Nanobody swaps against a canopy homolog

The target is protein canopy homolog 1-like from Enteropneusta: MTRMLFQLFVFGLLYLHLAIAKKDMELYCGACLALVDEVEYAINSVDPRETIDVGSFRVLPDGSQKQMKVPYATSEVHLMEVLETVCDQMKDYALHTDPDTDEKSYMRYNNRENEKDKPITLSNVSISADVSKALRIACENIVEDYEDDIIHLFTNKQNNIHYKLCADSAELCNDMEDTPPPKDEL

The starting nanobody, numbered sequentially along its chain: QVQLQESGGGLVQAGGSLRLSCAVSGSTSSPIIMGWYRQAPGKQREFVASIDLEGDTDYRDSVKGRFTISRDNAKNTVYLQMNSLKPEDTAVYYCNAKIDSSSPTGELVEYWGQGTQVTVSS

Structure prediction before any mutation:
């Protein structure tokens, strides 16, 4: 009796680990790529000349303390502000299904404010509250789990952040290459 | 055939108001996004306002607080209430609708109206 109850408890713990491992990789890859796109947009929306003072304990030869100025756009302060609300942008995303391979990806169907003048035509897309809600939840989980990695990659102005975060660090995207995504091709 | 018909344009003095309307006909589904764009002579067409099916709105910065977009989903009609009009608001205003065809492949197609002239005199 007591051994059987312990074995049922052990099997229950194993089942829980297997259920956690069954998360939807297509959804989480899509959310990660969209998250990086939205953070990049937020950074590029700030005046590149804007700076913020950061504390420095360096003492100049005359005994005064020097304040350091860093760009605001890629500063940790700005990135933390962006990450508080960035997943709200997932409301503007659609599910795309490649008609030849059935591969799923996520893309904007509602252009950002500074991009509203660009024409949009999308094929093989599904637009629904279920899609955007699932994407938002996945985005929030990624931010929760990888916030430090995201801040590190952007504050150090790393190249290929889509790959470095979503394929390399988080292992959410398979078959990505370490190459920059093409600009202005959507 | 999907068609967009604008109305409500005209001549108004600065500080005045106009209300534009755009009705979408020939669609089996409600447009996912409806909006307004404008084009002054010799300039590129520019975004003014949009509203999605859930009522979330976006505005060009220069019209925020003066223009209000709304929609009536039962009539497939979008409205633009333009208050505190300025001479720089003078343009042809175009209705835009993004409509999801419910075909097996799911196509989001963008449709444009013919435009309605808005002229704001000093």
């Amino acid at each position: 009796m007591t051994r059987m109850l312990f074995q049922l408890f052990v099997f229950g713990l194993l089942y829980l680990h297997l259920a956690i491992a069954k998360k939807d990789m297509e959804l989480y890859c899509g959310a990660c790529l969209a998250l990086v796109d939205e953070v990049e947009y937020a950074i590029n929306s700030v005046d590149p000349r804007e700076t913020i003072d950061v504390g420095s304990f360096r003492v100049l030869p005359d005994g005064s303390q020097k304040q350091m100025k860093v760009p605001y756009a890629t500063s940790e302060v700005h990135l933390m502000e962006v990450l508080e609300t960035v997943c709200d942008q997932m409301k503007d995303y659609a599910l795309h299904t490649d008609p030849d391979t059935d591969e799923k990806s996520y893309m904007r169907y509602n252009n950002r404010e500074n991009e509203k003048d660009k024409p949009i035509t999308l094929s093989n897309v599904s637009i629904s509250a279920d899609v955007s809600k699932a994407l938002r939840i996945a985005c929030e989980n990624i931010v929760e789990d990888y916030e430090d990695d995201i801040i590190h990659l952007f504050t150090n102005k790393q190249n290929n952040i889509h790959y470095k975060l979503c394929a390399d660090s988080a292992e959410l995207c398979n078959d990505m290459e370490d190459t920059p995504p093409p600009k202005d091709e959507l | 055939q999907v068609q967009l018909q604008e109305s409500g344009g005209g001549l108004v003095q600065a500080g005045g108001s106009l209300r534009l309307s755009c009705a979408v006909s020939g669609s089996t589904s409600s447009p996912i996004i409806m909006g307004w764009y404008r084009q002054a002579p010799g300039k590129q067409r520019e975004f003014v306002a949009s509203i999605d099916l859930e009522g979330d709105t976006d505005y060009r910065d220069s019209v925020k607080g003066r223009f209000t977009i709304s929609r009536d989903n039962a009539k497939n009609t979008v409205y633009l209430q333009m208050n505190s009009l300025k001479p720089e608001d003078t343009a042809v205003y175009y209705c835009n609708a993004k409509i999801d065809s419910s075909s097996p492949t799911g196509e989001l197609v963008e449709y444009w109206g013919q435009g309605t002239q808005v002229t704001v005199s000093s």

All structures and binding effects here are computed predictions, with nothing measured in the laboratory.

Mutant 1. Q: What does p.Leu108Phe, in the binder's CDR3, do to the starting design? A: The modelled interface deteriorates sharply. Leu108 lies against target Tyr109, Leu122 and Ile127 and makes a backbone hydrogen bond with Leu122. With phenylalanine, no reliable complex is predicted. Both side chains are hydrophobic, and the contacts alone do not explain the loss.

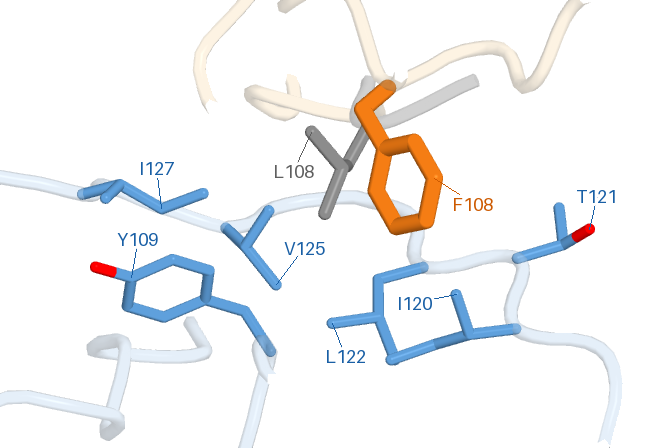
The p.Leu108Phe mutant overlaid on the earlier pose near target Tyr109, Leu122 and Ile127, with the old side chain gray, the new one orange and target residues blue. Here and below, any dashes link polar atoms that lie close in one sampled model; only those that persist from model to model count as bonds in the text.

Mutant 2. Q: How does the starting design fare with p.Asp56Gly in CDR2 and p.Gly106Ile in CDR3? A: The pair is predicted to be highly deleterious. Asp56 only grazes target Lys91, while Gly106 hydrogen-bonds backbone to backbone with target Asn124 and Val125. The mutant's placement is uncertain, and neither swap can be blamed separately.

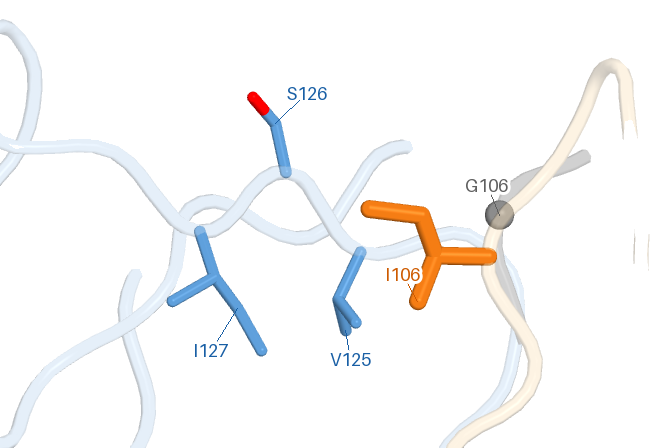
The p.Gly106Ile swap beside target Val125, Ser126 and Ile127.

Mutant 3. Q: What follows from p.Asp100Gln in CDR3? A: The modelled interaction gets stronger. Asp100 has no lasting contact with the target, whereas the longer, uncharged glutamine hydrogen-bonds to the backbone of target Val125, perhaps thanks to its extra reach. This becomes the best design so far.

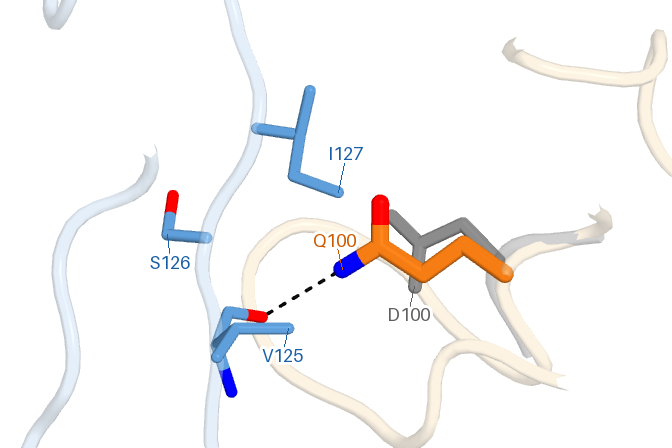
The p.Asp100Gln swap beside target Val125, Ser126 and Ile127.

Mutant 4. Q: With Gln100 in place, what is the effect of p.Ile32Trp in CDR1? A: A much weaker binder is expected. Ile32 rests against target Tyr109, but with tryptophan the model finds no dependable pose. The large indole ring may not fit where an aliphatic side chain does.

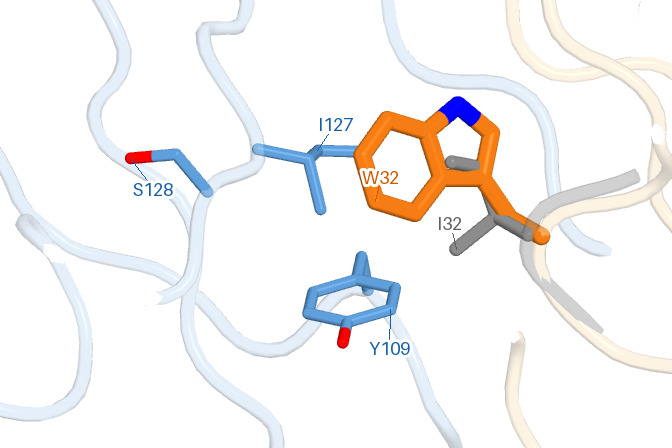
The p.Ile32Trp swap near target Tyr109 and Ile127.

Mutant 5. Q: What happens when p.Ile33Arg in CDR1 accompanies p.Leu108Gly? A: The combination is predicted to be very harmful. Ile33 sits against target Tyr109 and Asn110, and Leu108 also touches Tyr109. Adding a charge at one position and removing the side chain at the other plausibly dismantles this hydrophobic cluster, though the new pose is too uncertain to tell.

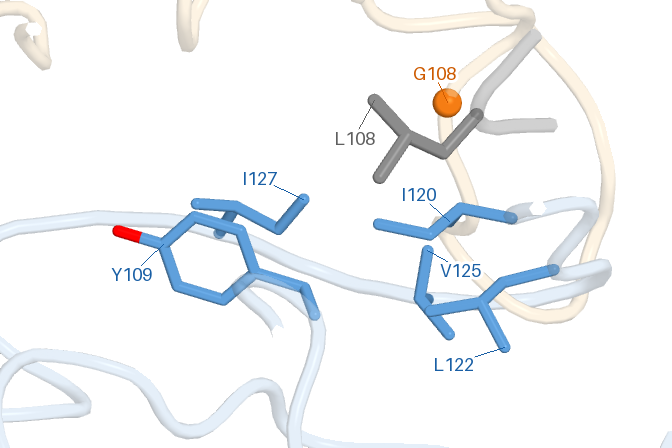
The p.Leu108Gly swap, overlaid on the earlier pose, near target Tyr109, Leu122 and Ile127.

Mutant 6. Q: How about p.Ile33Gln together with p.Glu107Tyr in CDR3? A: The modelled interaction gets far weaker. Ile33 supplies nonpolar contact with target Tyr109, and Glu107 lies against target Ser123 and hydrogen-bonds to it. No trustworthy pose remains, and either swap could be responsible.

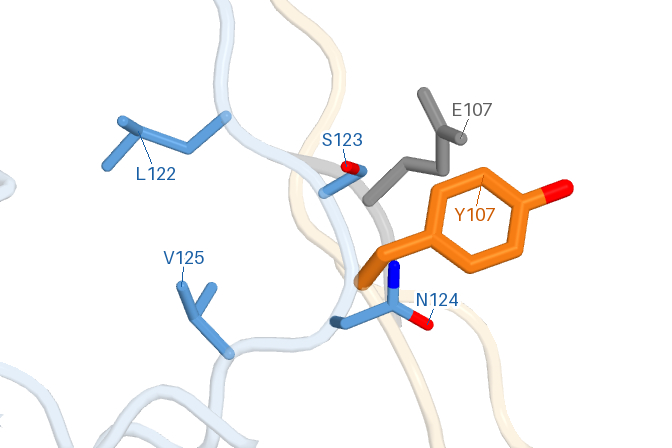
The p.Glu107Tyr swap near target Leu122, Ser123 and Asn124.

Mutant 7. Q: What does p.Glu110Tyr in CDR3 do? A: It is predicted to be strongly deleterious. The binder's Glu110 merely brushes target Pro119 and Ile120, yet tyrosine leaves the complex without a settled arrangement. Such light contacts do not account for so large an effect.

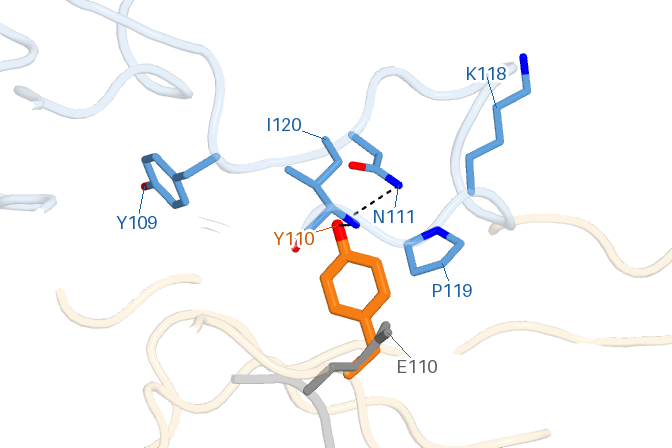
The p.Glu110Tyr swap near target Lys118, Pro119 and Ile120.

Mutant 8. Q: How does p.Gly106Leu compare with the best design so far? A: It is expected to be a weaker binder. Leucine keeps glycine's backbone hydrogen bonds to target Asn124 and Val125 and adds packing against Val125 and Ser126. More contact evidently need not help; the loop may prefer glycine's backbone freedom.

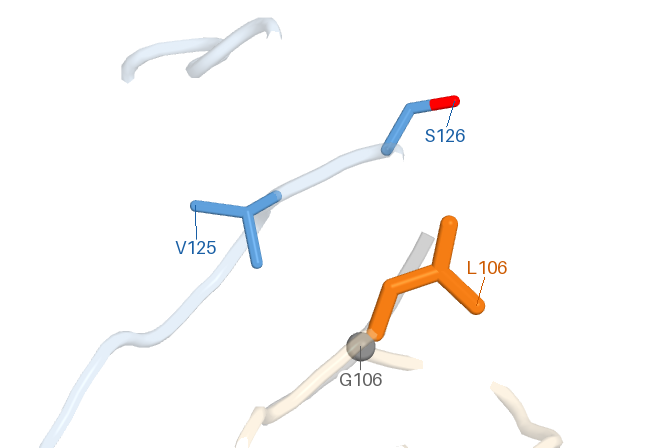
The p.Gly106Leu swap beside target Val125 and Ser126.

Mutant 9. Q: What comes of combining p.Asp52Glu in CDR2 with p.Glu110Tyr? A: The modelled interface deteriorates badly, and no credible pose emerges. Asp52 sits near the likewise negative target Asp92, and glutamate retains that charge. Since p.Glu110Tyr does comparable damage alone, little can be inferred about position 52.

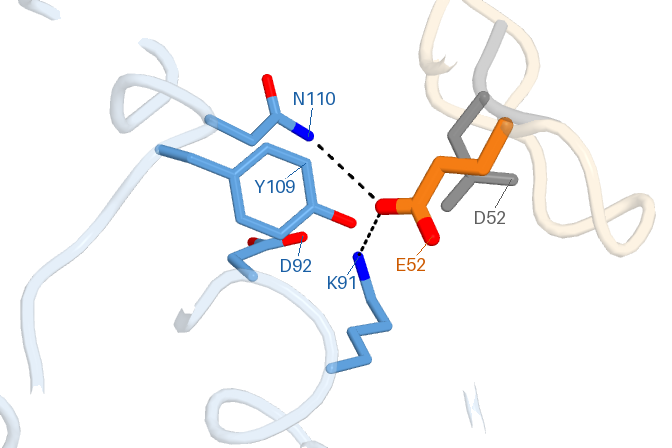
The p.Asp52Glu swap near target Lys91 and Asp92.

Mutant 10. Q: What is the result of p.Glu107Trp alone? A: A far weaker binder is predicted. Glu107 hydrogen-bonds to target Ser123, whereas the tryptophan mutant cannot be placed with confidence. Taken with mutant 6, this suggests that an aromatic ring is a poor substitute for the flexible carboxylate side chain.

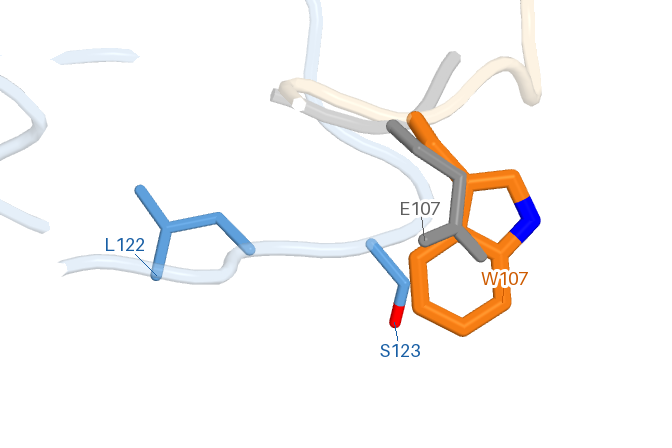
The p.Glu107Trp swap beside target Leu122 and Ser123.

Mutant 11. Q: How do the CDR3 swaps p.Thr105Glu and p.Glu107Thr fare together? A: They are predicted to be harmful. Thr105 nestles against target Asn124 and Val125, but glutamate only skims Asn124. Thr107 loses the hydrogen bond to target Ser123 and makes only glancing contact from Leu122 to Asn124. Both positions loosen, so their shares of the loss are unclear.

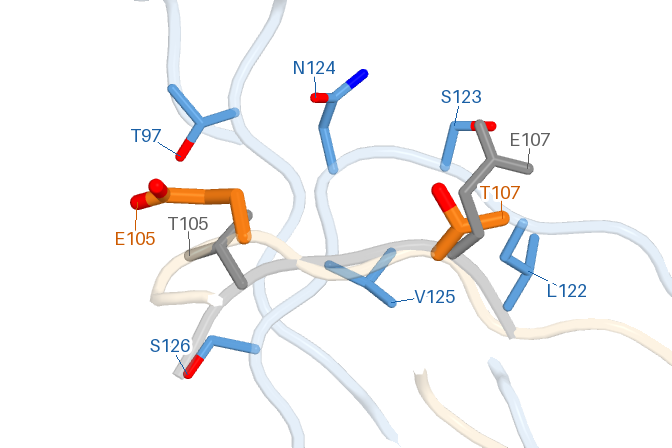
The p.Thr105Glu and p.Glu107Thr swaps near target Ser123, Asn124 and Val125.

Mutant 12. Q: And p.Thr105Phe by itself? A: The modelled interaction gets weaker. Phenylalanine still lies against target Asn124 but gives up threonine's contact with Val125. As glutamate also loses that contact, a compact side chain seems to suit this position.

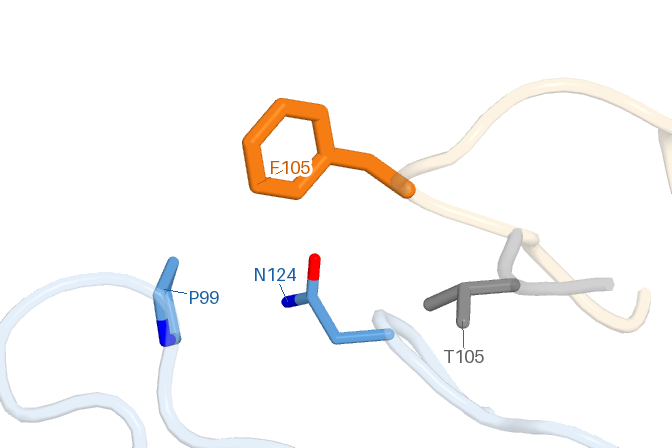
The p.Thr105Phe swap near target Pro99 and Asn124, with the old binder overlaid on the new pose.

Mutant 13. Q: What does p.Asp58Asn in CDR2 do? A: The swap is predicted to be severely deleterious. Asp58 presses against target Lys116 and forms a salt bridge with it. Asparagine has nearly the same shape but no charge, and it yields no convincing pose, which points to the charge as the feature that matters.

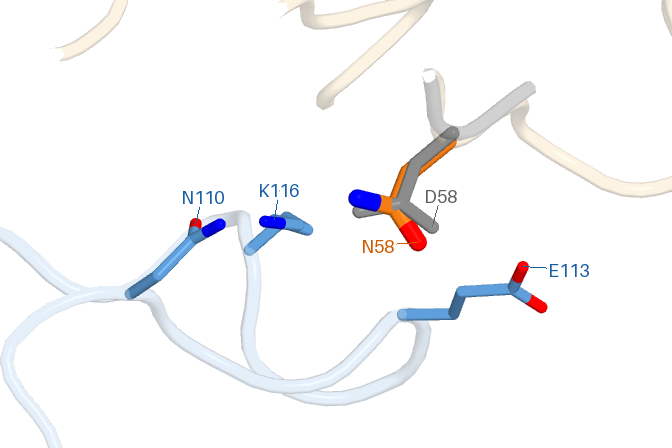
The p.Asp58Asn swap near target Glu113 and Lys116.

Mutant 14. Q: What happens with p.Ile32Leu in CDR1 plus p.Ser50Asp in CDR2? A: The modelled interface improves. Leu32 keeps the contact with target Tyr109 and also reaches Ile127. Ser50 scarcely meets target Lys116, whereas Asp50 packs against it and forms a salt bridge. Nearby, binder Asp52 gains a salt bridge to target Lys91, and binder Asp56 settles against that lysine. Neither swap can be credited alone, and both join Gln100 in the best design so far.

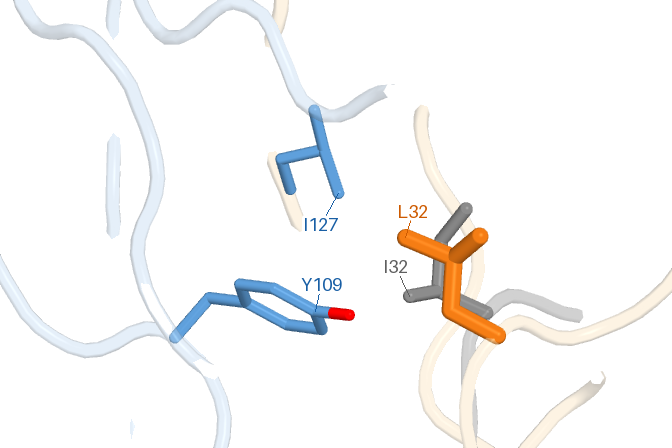
The p.Ile32Leu swap beside target Tyr109 and Ile127.

Mutant 15. Q: In this background, what does the reversion p.Gln100Asp do? A: It is predicted to be roughly neutral. Gln100 hydrogen-bonds to the backbone of target Val125 and leans on Ile127, while aspartate only grazes Ile127. The contacts gained in mutant 14 may make glutamine less necessary. The best design so far retains Gln100.

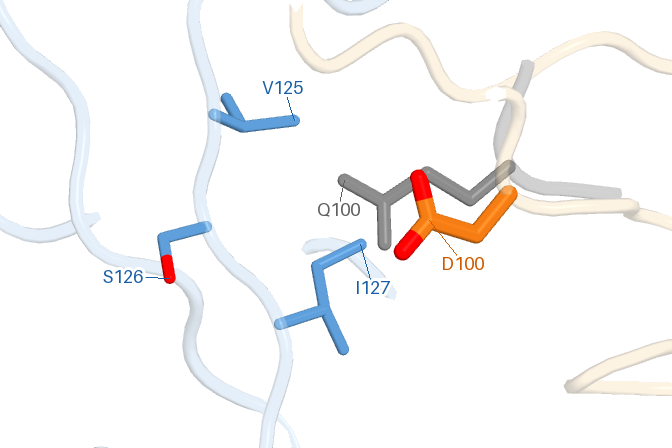
The p.Gln100Asp swap near target Val125, Ser126 and Ile127.

Mutant 16. Q: What does p.Leu108Phe do alongside Leu32, Asp50 and Gln100? A: It is predicted to be beneficial, and it is carried forward. Phenylalanine preserves leucine's packing with target Tyr109, Leu122 and Ile127 and the backbone bond to Leu122, and extends to Ile120. Binder Asp56 no longer packs against target Lys91, though they share a salt bridge. The contrast with mutant 1 suggests that the ring's value depends on the intervening swaps, without showing which.

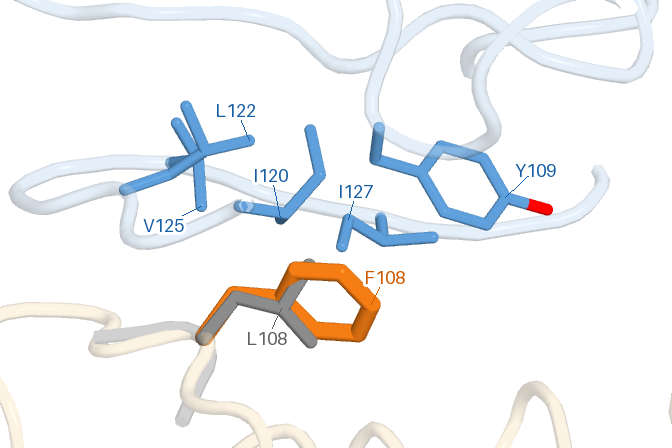
The p.Leu108Phe swap among target Tyr109, Ile120, Leu122 and Ile127.

The best design overall carries p.Ile32Leu, p.Ser50Asp, p.Asp100Gln and p.Leu108Phe. Its interface is modelled confidently, and it is expected to be a much stronger binder than the start.

Final sequence: QVQLQESGGGLVQAGGSLRLSCAVSGSTSSPLIMGWYRQAPGKQREFVADIDLEGDTDYRDSVKGRFTISRDNAKNTVYLQMNSLKPEDTAVYYCNAKIQSSSPTGEFVEYWGQGTQVTVSS

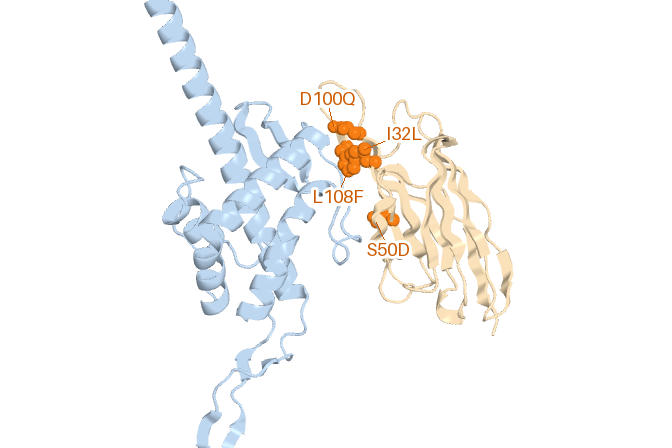
The final complex, with the target pale blue, the binder pale orange and side chains that differ from the start shown as orange spheres.

The predictions favor a binder that covers the target's hydrophobic patch of Tyr109, Ile120, Leu122 and Ile127, using aliphatic side chains at positions 32 and 33 and leucine or, in the final background, phenylalanine at 108. They also favor negative charge facing the target's lysines: binder Asp58 and Asp50 at Lys116, and binder Asp52 and Asp56 at Lys91. In the framework, Tyr37 and Phe47 hold target Lys116 and Asp117, while Lys64 pairs with target Glu113.

CDR3 follows the target backbone from Leu122 to Val125, where the predictions prefer compact Thr105, flexible Gly106 and hydrogen-bonding Glu107. Gln100 helps early but appears dispensable later. The changes to avoid are neutralizing binder Asp58, enlarging positions 105 or 106, and placing bulky aromatics at 32, 107 or 110, although position 108 shows that such verdicts can shift with the rest of the binder.